Engineer: What surface of the target does the binder cover?

Analyst: The target is an RNA methyltransferase from Gemmata, possibly just one domain of it. The binder, a 72-residue minibinder, covers a largely hydrophobic patch of strands and loops. Structures and outcomes here are all computed, with no measured affinity behind them.

Engineer: The target sequence is: MPGPRKTSAKATTDPQLVERVRVVLNGTRSVVEKKLFGGIAWLLNGNVCVGVWQRWLIARLGGDDVAALRDPNVRPFDITGKPMRGWVKVEPAGCATDDELRDWVQQCVAFVRTLPVK

The starting binder is: SLRARLDALVAELIGIIENIRDKAQARRDYERVAREIQEAVAALRGEDPEAAERYQARGNRLGFGHKFAMLQ

Modelled complex:
């Protein structure tokens, strides 16, 4: 027998958030979009920069991850069962406006530009 | 138990993701362990459906993690 019915929350990538990220990155050179299992990543100069997985924005912040985690809309990004240092996931409420999303994405771009080109 | 088996399989999958040296071998190993996880989840669903769904969700997250790690 199947378990309890879970009709409301599907673990699928939010297509509106994906499109909003595309708009923010439209003027950024050397960005490549890659489909992943259940999500999308944007690579800047070959380095993963920002992503969308399920409802979350996945933000690469480097050492600013600790400060960002003080925000109640920010969670550890723990894809392997333990937090990945330098990365966070942002709840929809934390990037609900275009200005908020732009601020997150620009922080990711600024960090990734400090990394060697791949 | 099925939960103990699943915990061991998840740990093995995490190790594959964290220690990629040969991408082709890592993909093959990942696919084998992911298949074993799906079989164990299916069996667990007959005993404890809520726990099975939690392991299914974790397996889906690790699938994203594997592809993400392959890009690093």
């Amino acid at each position: 027998m199947p378990g309890p019915r879970k009709t409301s929350a599907k673990a699928t990538t939010d297509p509106q958030l994906v499109e909003r990220v595309r708009v923010v990155l439209n003027g950024t050179r050397s960005v490549v979009e890659k489909k992943l299992f259940g999500g999308i990543a944007w690579l800047l100069n070959g380095n993963v920069c920002v992503g969308v997985w399920q409802r979350w924005l996945i933000a690469r912040l480097g050492g600013d991850d600790v400060a960002a985690l003080r925000d109640p809309n920010v969670r550890p990004f723990d894809i392997t069962g333990k937090p990945m240092r330098g990365w966070v996931k942002v709840e929809p409420a934390g990037c609900a406006t275009d200005d908020e999303l732009r601020d997150w994405v620009q922080q990711c771009v600024a960090f990734v530009r400090t990394l060697p080109v791949k | 138990s099925l939960r103990a088996r699943l915990d061991a399989l998840v740990a093995e999958l995490i190790g594959i993701i964290e220690n990629i040296r040969d991408k082709a071998q890592a993909r093959r190993d990942y696919e084998r362990v992911a298949r074993e996880i799906q079989e164990a989840v299916a069996a667990l669903r007959g005993e404890d459906p809520e726990a099975a769904e939690r392991y299914q969700a974790r397996g889906n997250r690790l699938g994203f993690g594997h592809k993400f790690a392959m890009l690093q």

How do they meet?

Analyst: Mostly through the binder's third helix, where Phe64, Phe68 and Leu71 cover target residues including Leu36, Val48, Trp53 and Trp87. From the first helix, Ile14 rests on target Thr80 and Glu18 forms a salt bridge with target Lys82.

Engineer: What does N60V do, in the third helix?

Analyst: It is inferior to the starting design by the score. Asn60 only grazes target Phe37, yet with valine the model finds no reliable pose. Valine's poor fit in helices may matter, but that faint contact doesn't explain the result.

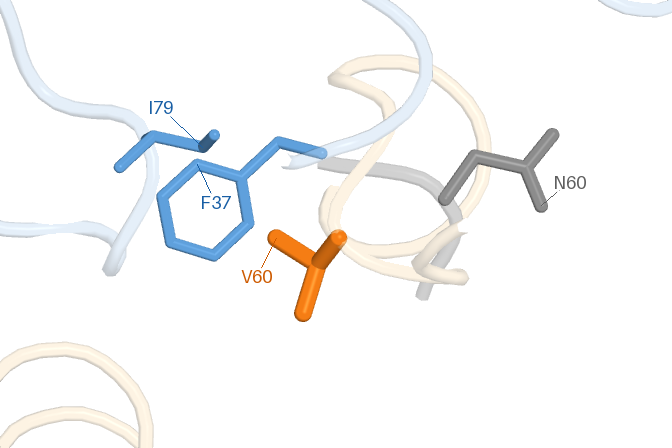
N60V near target Phe37 and Ile79, with the old side chain gray, the new one orange and target residues blue. The close-ups each come from a single predicted structure, whose polar contacts are dashed; the description keeps to bonds found in a majority of the models.

Engineer: And F64P, in the same helix?

Analyst: That is predicted to weaken binding. Phe64 lies against target Leu36, Phe37, Gly39, Trp53, Phe77 and Ile79, and the proline design has no dependable placement. Proline probably both empties that pocket and disturbs the helix.

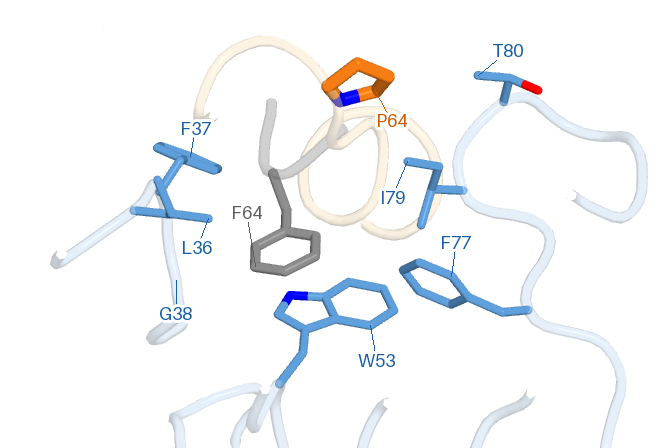
F64P overlaid on the earlier pose, with target Leu36, Phe37, Trp53 and Phe77.

Engineer: What about G63F?

Analyst: It is far superior by the score and becomes the running best. Gly63 hardly reaches target Phe37, whereas Phe63 packs against it. Binder Asn60 now meets that ring too, while Lys67 leaves it. Contact between the aromatic rings is a plausible source of the gain.

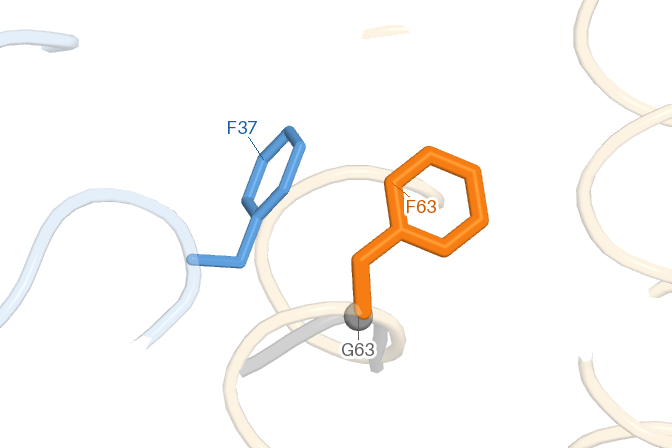
G63F beside target Phe37.

Engineer: With Phe63 in place, how do I14K and E18L fare together?

Analyst: The design is much less likely to bind, by the model. Ile14 and Glu18 both touch target Thr80, and Glu18 hydrogen-bonds to it while pairing with target Lys82. No convincing pose survives. A new positive charge near Lys82 or the missing polar contacts could be responsible.

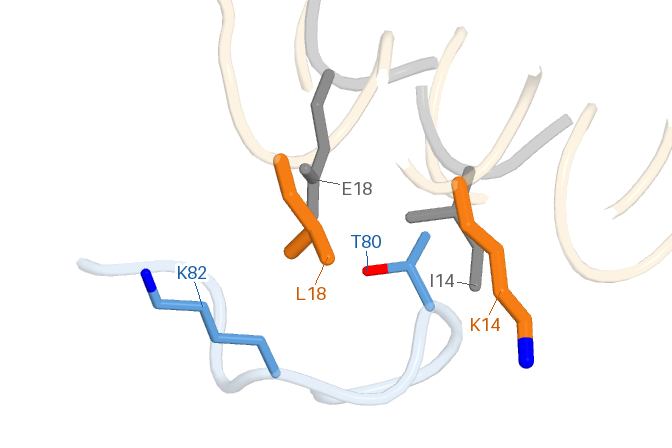
I14K and E18L with target Thr80 and Lys82.

Engineer: How about F64I with Q72R?

Analyst: Together they are predicted to weaken binding sharply. In the running best, Phe64 sits among target Leu36, Gly39, Trp53 and Phe77, and Gln72's backbone hydrogen-bonds to target Lys118. The model cannot place this design with confidence. Isoleucine may fill the pocket poorly, or arginine may repel Lys118.

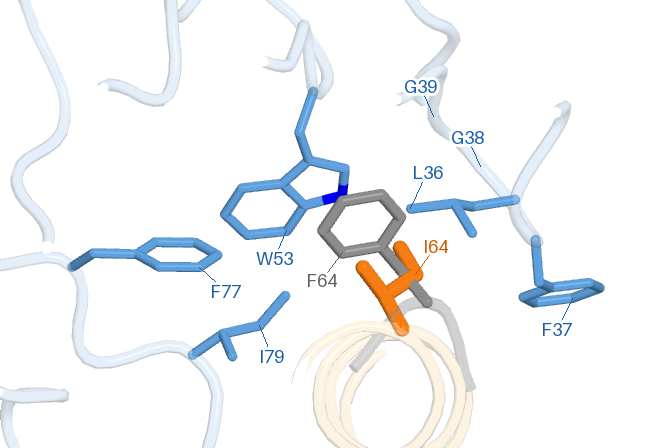
F64I among target Leu36, Phe37, Trp53 and Phe77.

Engineer: What happens with E18L alone?

Analyst: By the score it is far inferior, again without a reliable pose. Leucine can make neither the hydrogen bond to target Thr80 nor the salt bridge to target Lys82, which suggests a polar site. This change could account for the earlier pair's result, so the effect of I14K stays unknown.

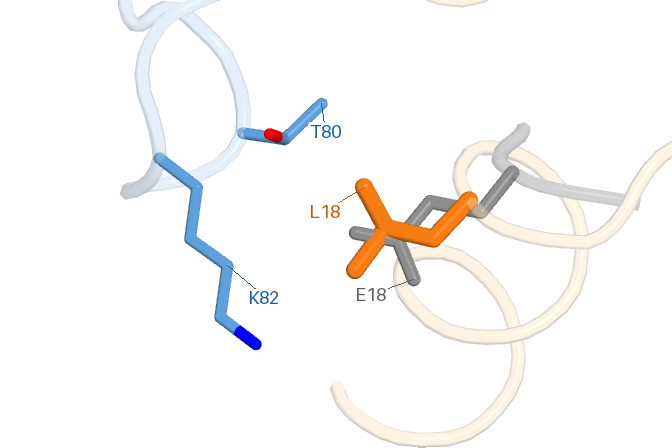
E18L beside target Thr80 and Lys82.

Engineer: And I17V with N60D?

Analyst: The model rates this design less likely to bind. Ile17 touches target Ile79 and Thr80, but the shorter valine reaches only Thr80. Asp60 still lies against target Phe37, now putting a charge beside the ring. Either change could carry the cost.

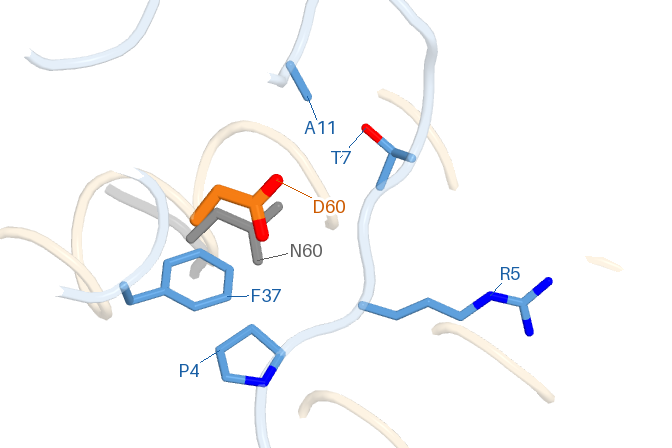
N60D with target Phe37 and nearby Pro4, Arg5, Thr7 and Ala11.

Engineer: What does F64L do?

Analyst: It is predicted to weaken binding greatly, and no trustworthy pose emerges. Leucine is hydrophobic, but it presumably cannot replace the broad, flat ring that fits between target Leu36, Trp53 and Phe77.

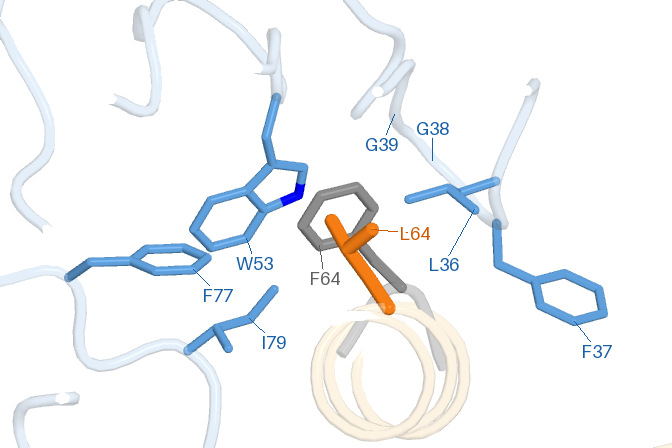
F64L among target Leu36, Phe37, Trp53 and Phe77.

Engineer: What comes of F63M with L71M?

Analyst: That design is far inferior by the score. Phe63 covers target Phe37, while Leu71 nestles against target Leu36, Leu43 and Val48, its backbone bonded to Lys118. With the methionines, the placement is uncertain. Their flexible chains may fit less snugly, though the two effects can't be separated.

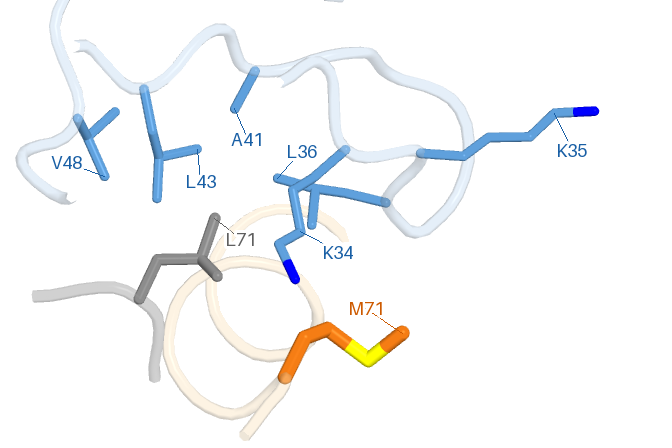
L71M overlaid on the earlier pose, with target Leu36, Leu43 and Val48.

Engineer: And E18T with F64M?

Analyst: Binding is predicted to weaken. Thr18 touches target Lys82 but loses the salt bridge and the hydrogen bond to Thr80. Met64 keeps target Trp53 and meets Phe37 and Ile79, giving up Leu36, Gly39 and Phe77. Binder Ile14 slides from target Thr80 to Gly81 and Lys82, and binder Asn60 and Phe63 leave target Phe37. The interface appears to shift, through either change or both.

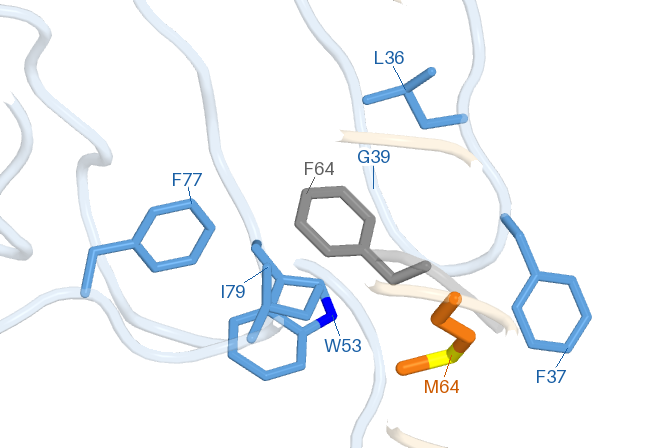
F64M with target Leu36, Phe37, Trp53 and Ile79.

Engineer: How does L71W fare?

Analyst: By the model, it is far less likely to bind, and it has no settled pose. The space that Leu71 occupies among target Leu36, Leu43 and Val48 is probably too tight for tryptophan's double ring.

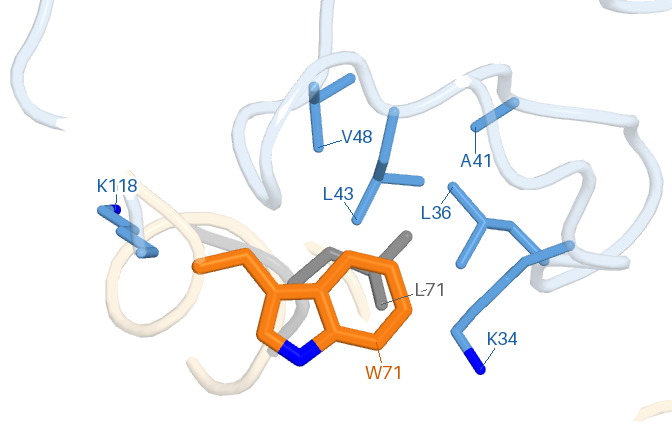
L71W near target Leu36, Leu43 and Val48.

Engineer: What about F63L?

Analyst: It is much inferior by the score. Phe63's contact with target Phe37 gives way to an uncertain placement, suggesting that the aromatic ring matters. Lost packing can't be the whole story, though, because the starting design holds a pose with glycine here.

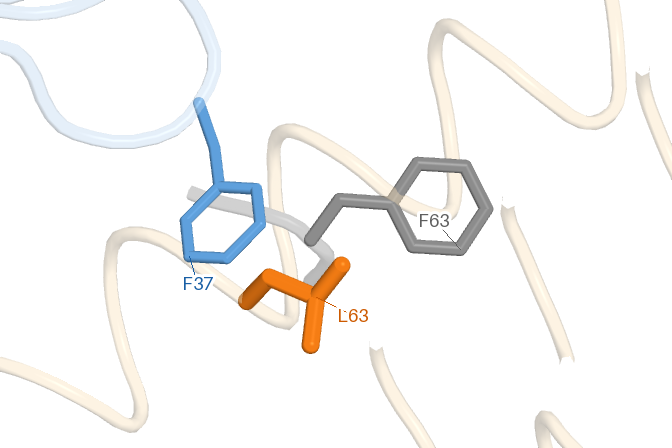
F63L beside target Phe37.

Engineer: And F64V?

Analyst: The prediction is for much weaker binding, with no credible pose. Valine is small and branches close to the backbone, so it likely cannot reach across target Leu36, Trp53 and Phe77 as phenylalanine does.

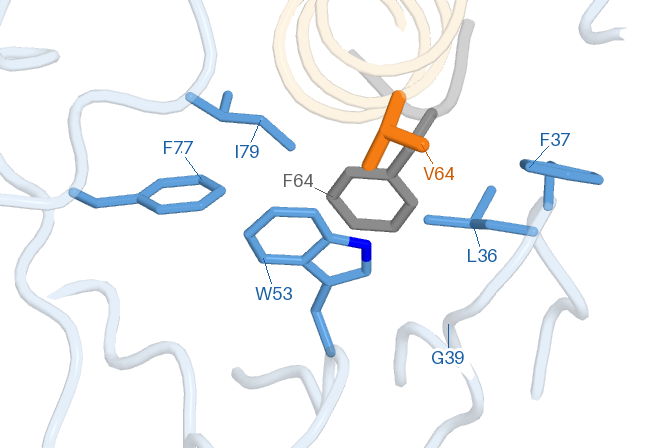
F64V among target Leu36, Phe37, Trp53 and Phe77.

Engineer: What does Q72L do, at the binder's tail?

Analyst: It is predicted to strengthen binding greatly and joins Phe63 in the running best. Gln72 offers just its backbone hydrogen bond to target Lys118. Leu72 keeps that bond and adds packing against target Val48 and Trp87, while binder Phe64 trades target Phe77 for Ile58. Covering more hydrophobic surface is the likely benefit.

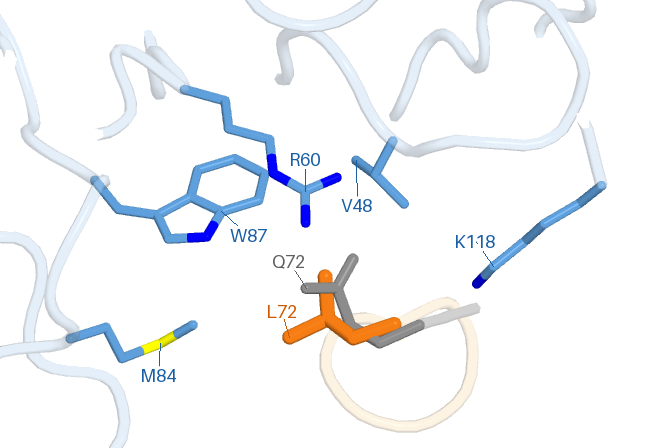
Q72L with target Val48, Trp87 and Lys118.

Engineer: How about A34K in the second helix, with Q56R in the third?

Analyst: The score is essentially level, so neither is kept. Ala34 and Gln56 have no consistent contact with the target. The binder's new Lys34 reaches target Phe37 and Arg56 brushes target Ala9, but these peripheral contacts seem to add little.

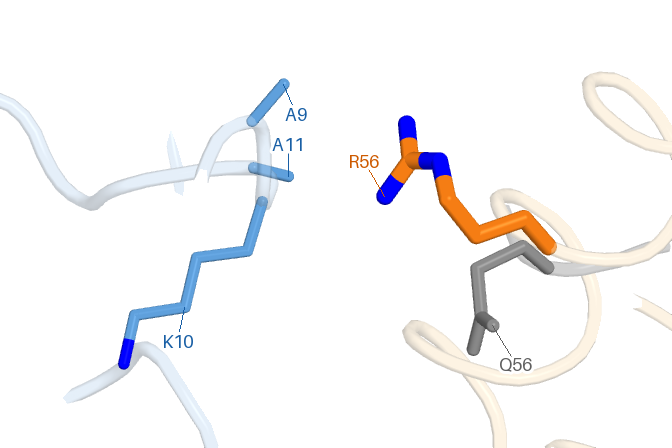
Q56R near target Ala9, Lys10 and Ala11.

Engineer: And R58E with K67D?

Analyst: This design is more likely to bind, by the model, and both changes enter the running best. Binder position 58 makes no lasting contact either way. Asp67 touches target Leu36, as lysine does, and adds a hydrogen bond to the backbone of target Phe37. Binder Phe64 swaps target Ile58 back for Phe77, Phe68 gains target Met84, and Ile17 loses target Ile79. The new bond may help, as may a more negative binder near the target's lysines, but neither change is tested alone.

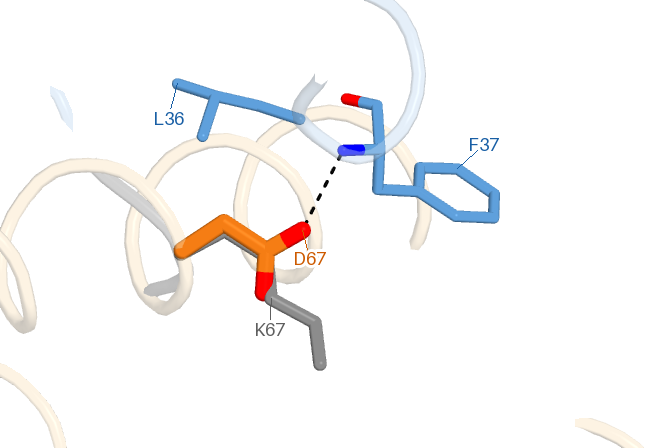
K67D beside target Leu36 and Phe37.

Engineer: What happens with E18Q?

Analyst: Predicted binding is about unchanged, and Glu18 stays. Glutamine loses contact with target Lys82, salt bridge included, but still packs against and hydrogen-bonds to target Thr80. Set beside the leucine result, this suggests that the bond to Thr80 matters more than the charge.

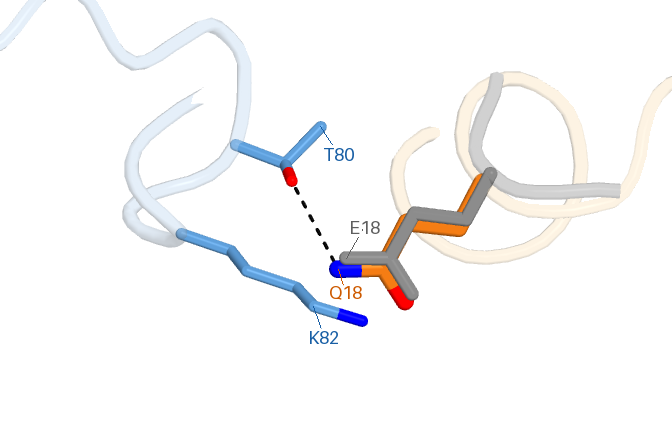
E18Q with target Thr80 and Lys82.

Engineer: And I17Q with E18S?

Analyst: The pair is inferior by the score. Gln17 still touches target Thr80, but the short Ser18 has no stable contact. Binder Ile14 and Leu62 also come off Thr80, and Phe68 loses target Met84. The hold on that loop seems to loosen, though neither change can be blamed alone.

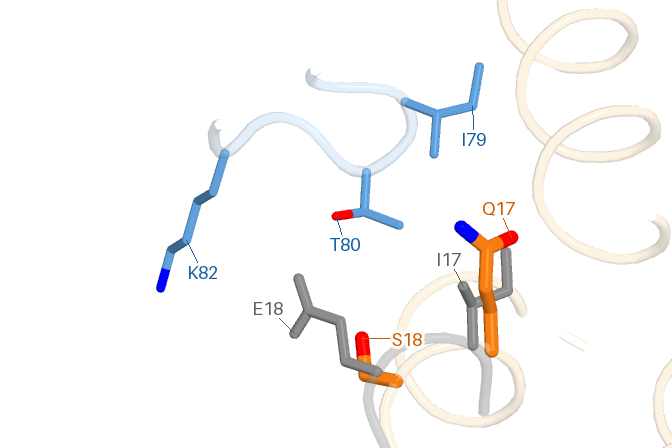
I17Q and E18S near target Ile79, Thr80 and Lys82.

Engineer: Which design is best overall?

Analyst: The one carrying G63F, Q72L, R58E and K67D. It is far superior to the start by the score, and its predicted interface is confident.

Its sequence is: SLRARLDALVAELIGIIENIRDKAQARRDYERVAREIQEAVAALRGEDPEAAERYQAEGNRLFFGHDFAMLL

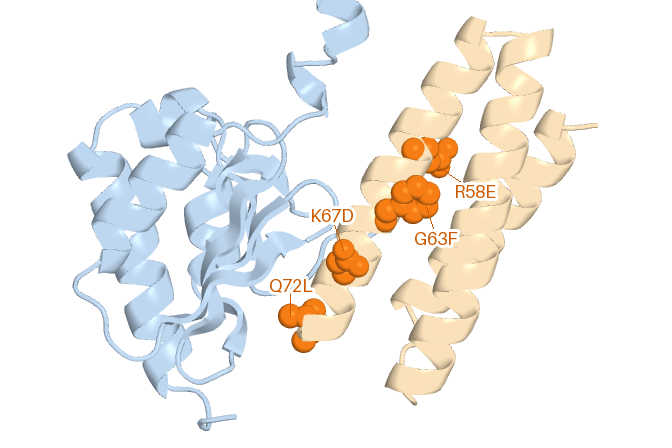
The whole final complex, with the target pale blue, the binder pale orange and the changed side chains as orange spheres.

Engineer: So what does this target want from a binder?

Analyst: The predictions favor a helix with well-fitted hydrophobic side chains: Phe63 against target Phe37, Phe64 in the pocket by target Trp53 and Phe77, Leu71 on target Leu36 and Val48, and Leu72 on target Val48 and Trp87. Binder Phe68 and Arg61 also lie in the interface but are never varied.

At the edges, they favor a long polar side chain at binder position 18, glutamate or glutamine, bonding to target Thr80. Asp67, which bonds to the backbone of target Phe37, is favored in combination with Glu58.

They argue against replacing the ring at binder position 63 or 64 with an aliphatic side chain, and against proline at 64, tryptophan at 71, leucine at 18 and valine at 60. Side-chain shape appears to count as much as hydrophobicity on this surface.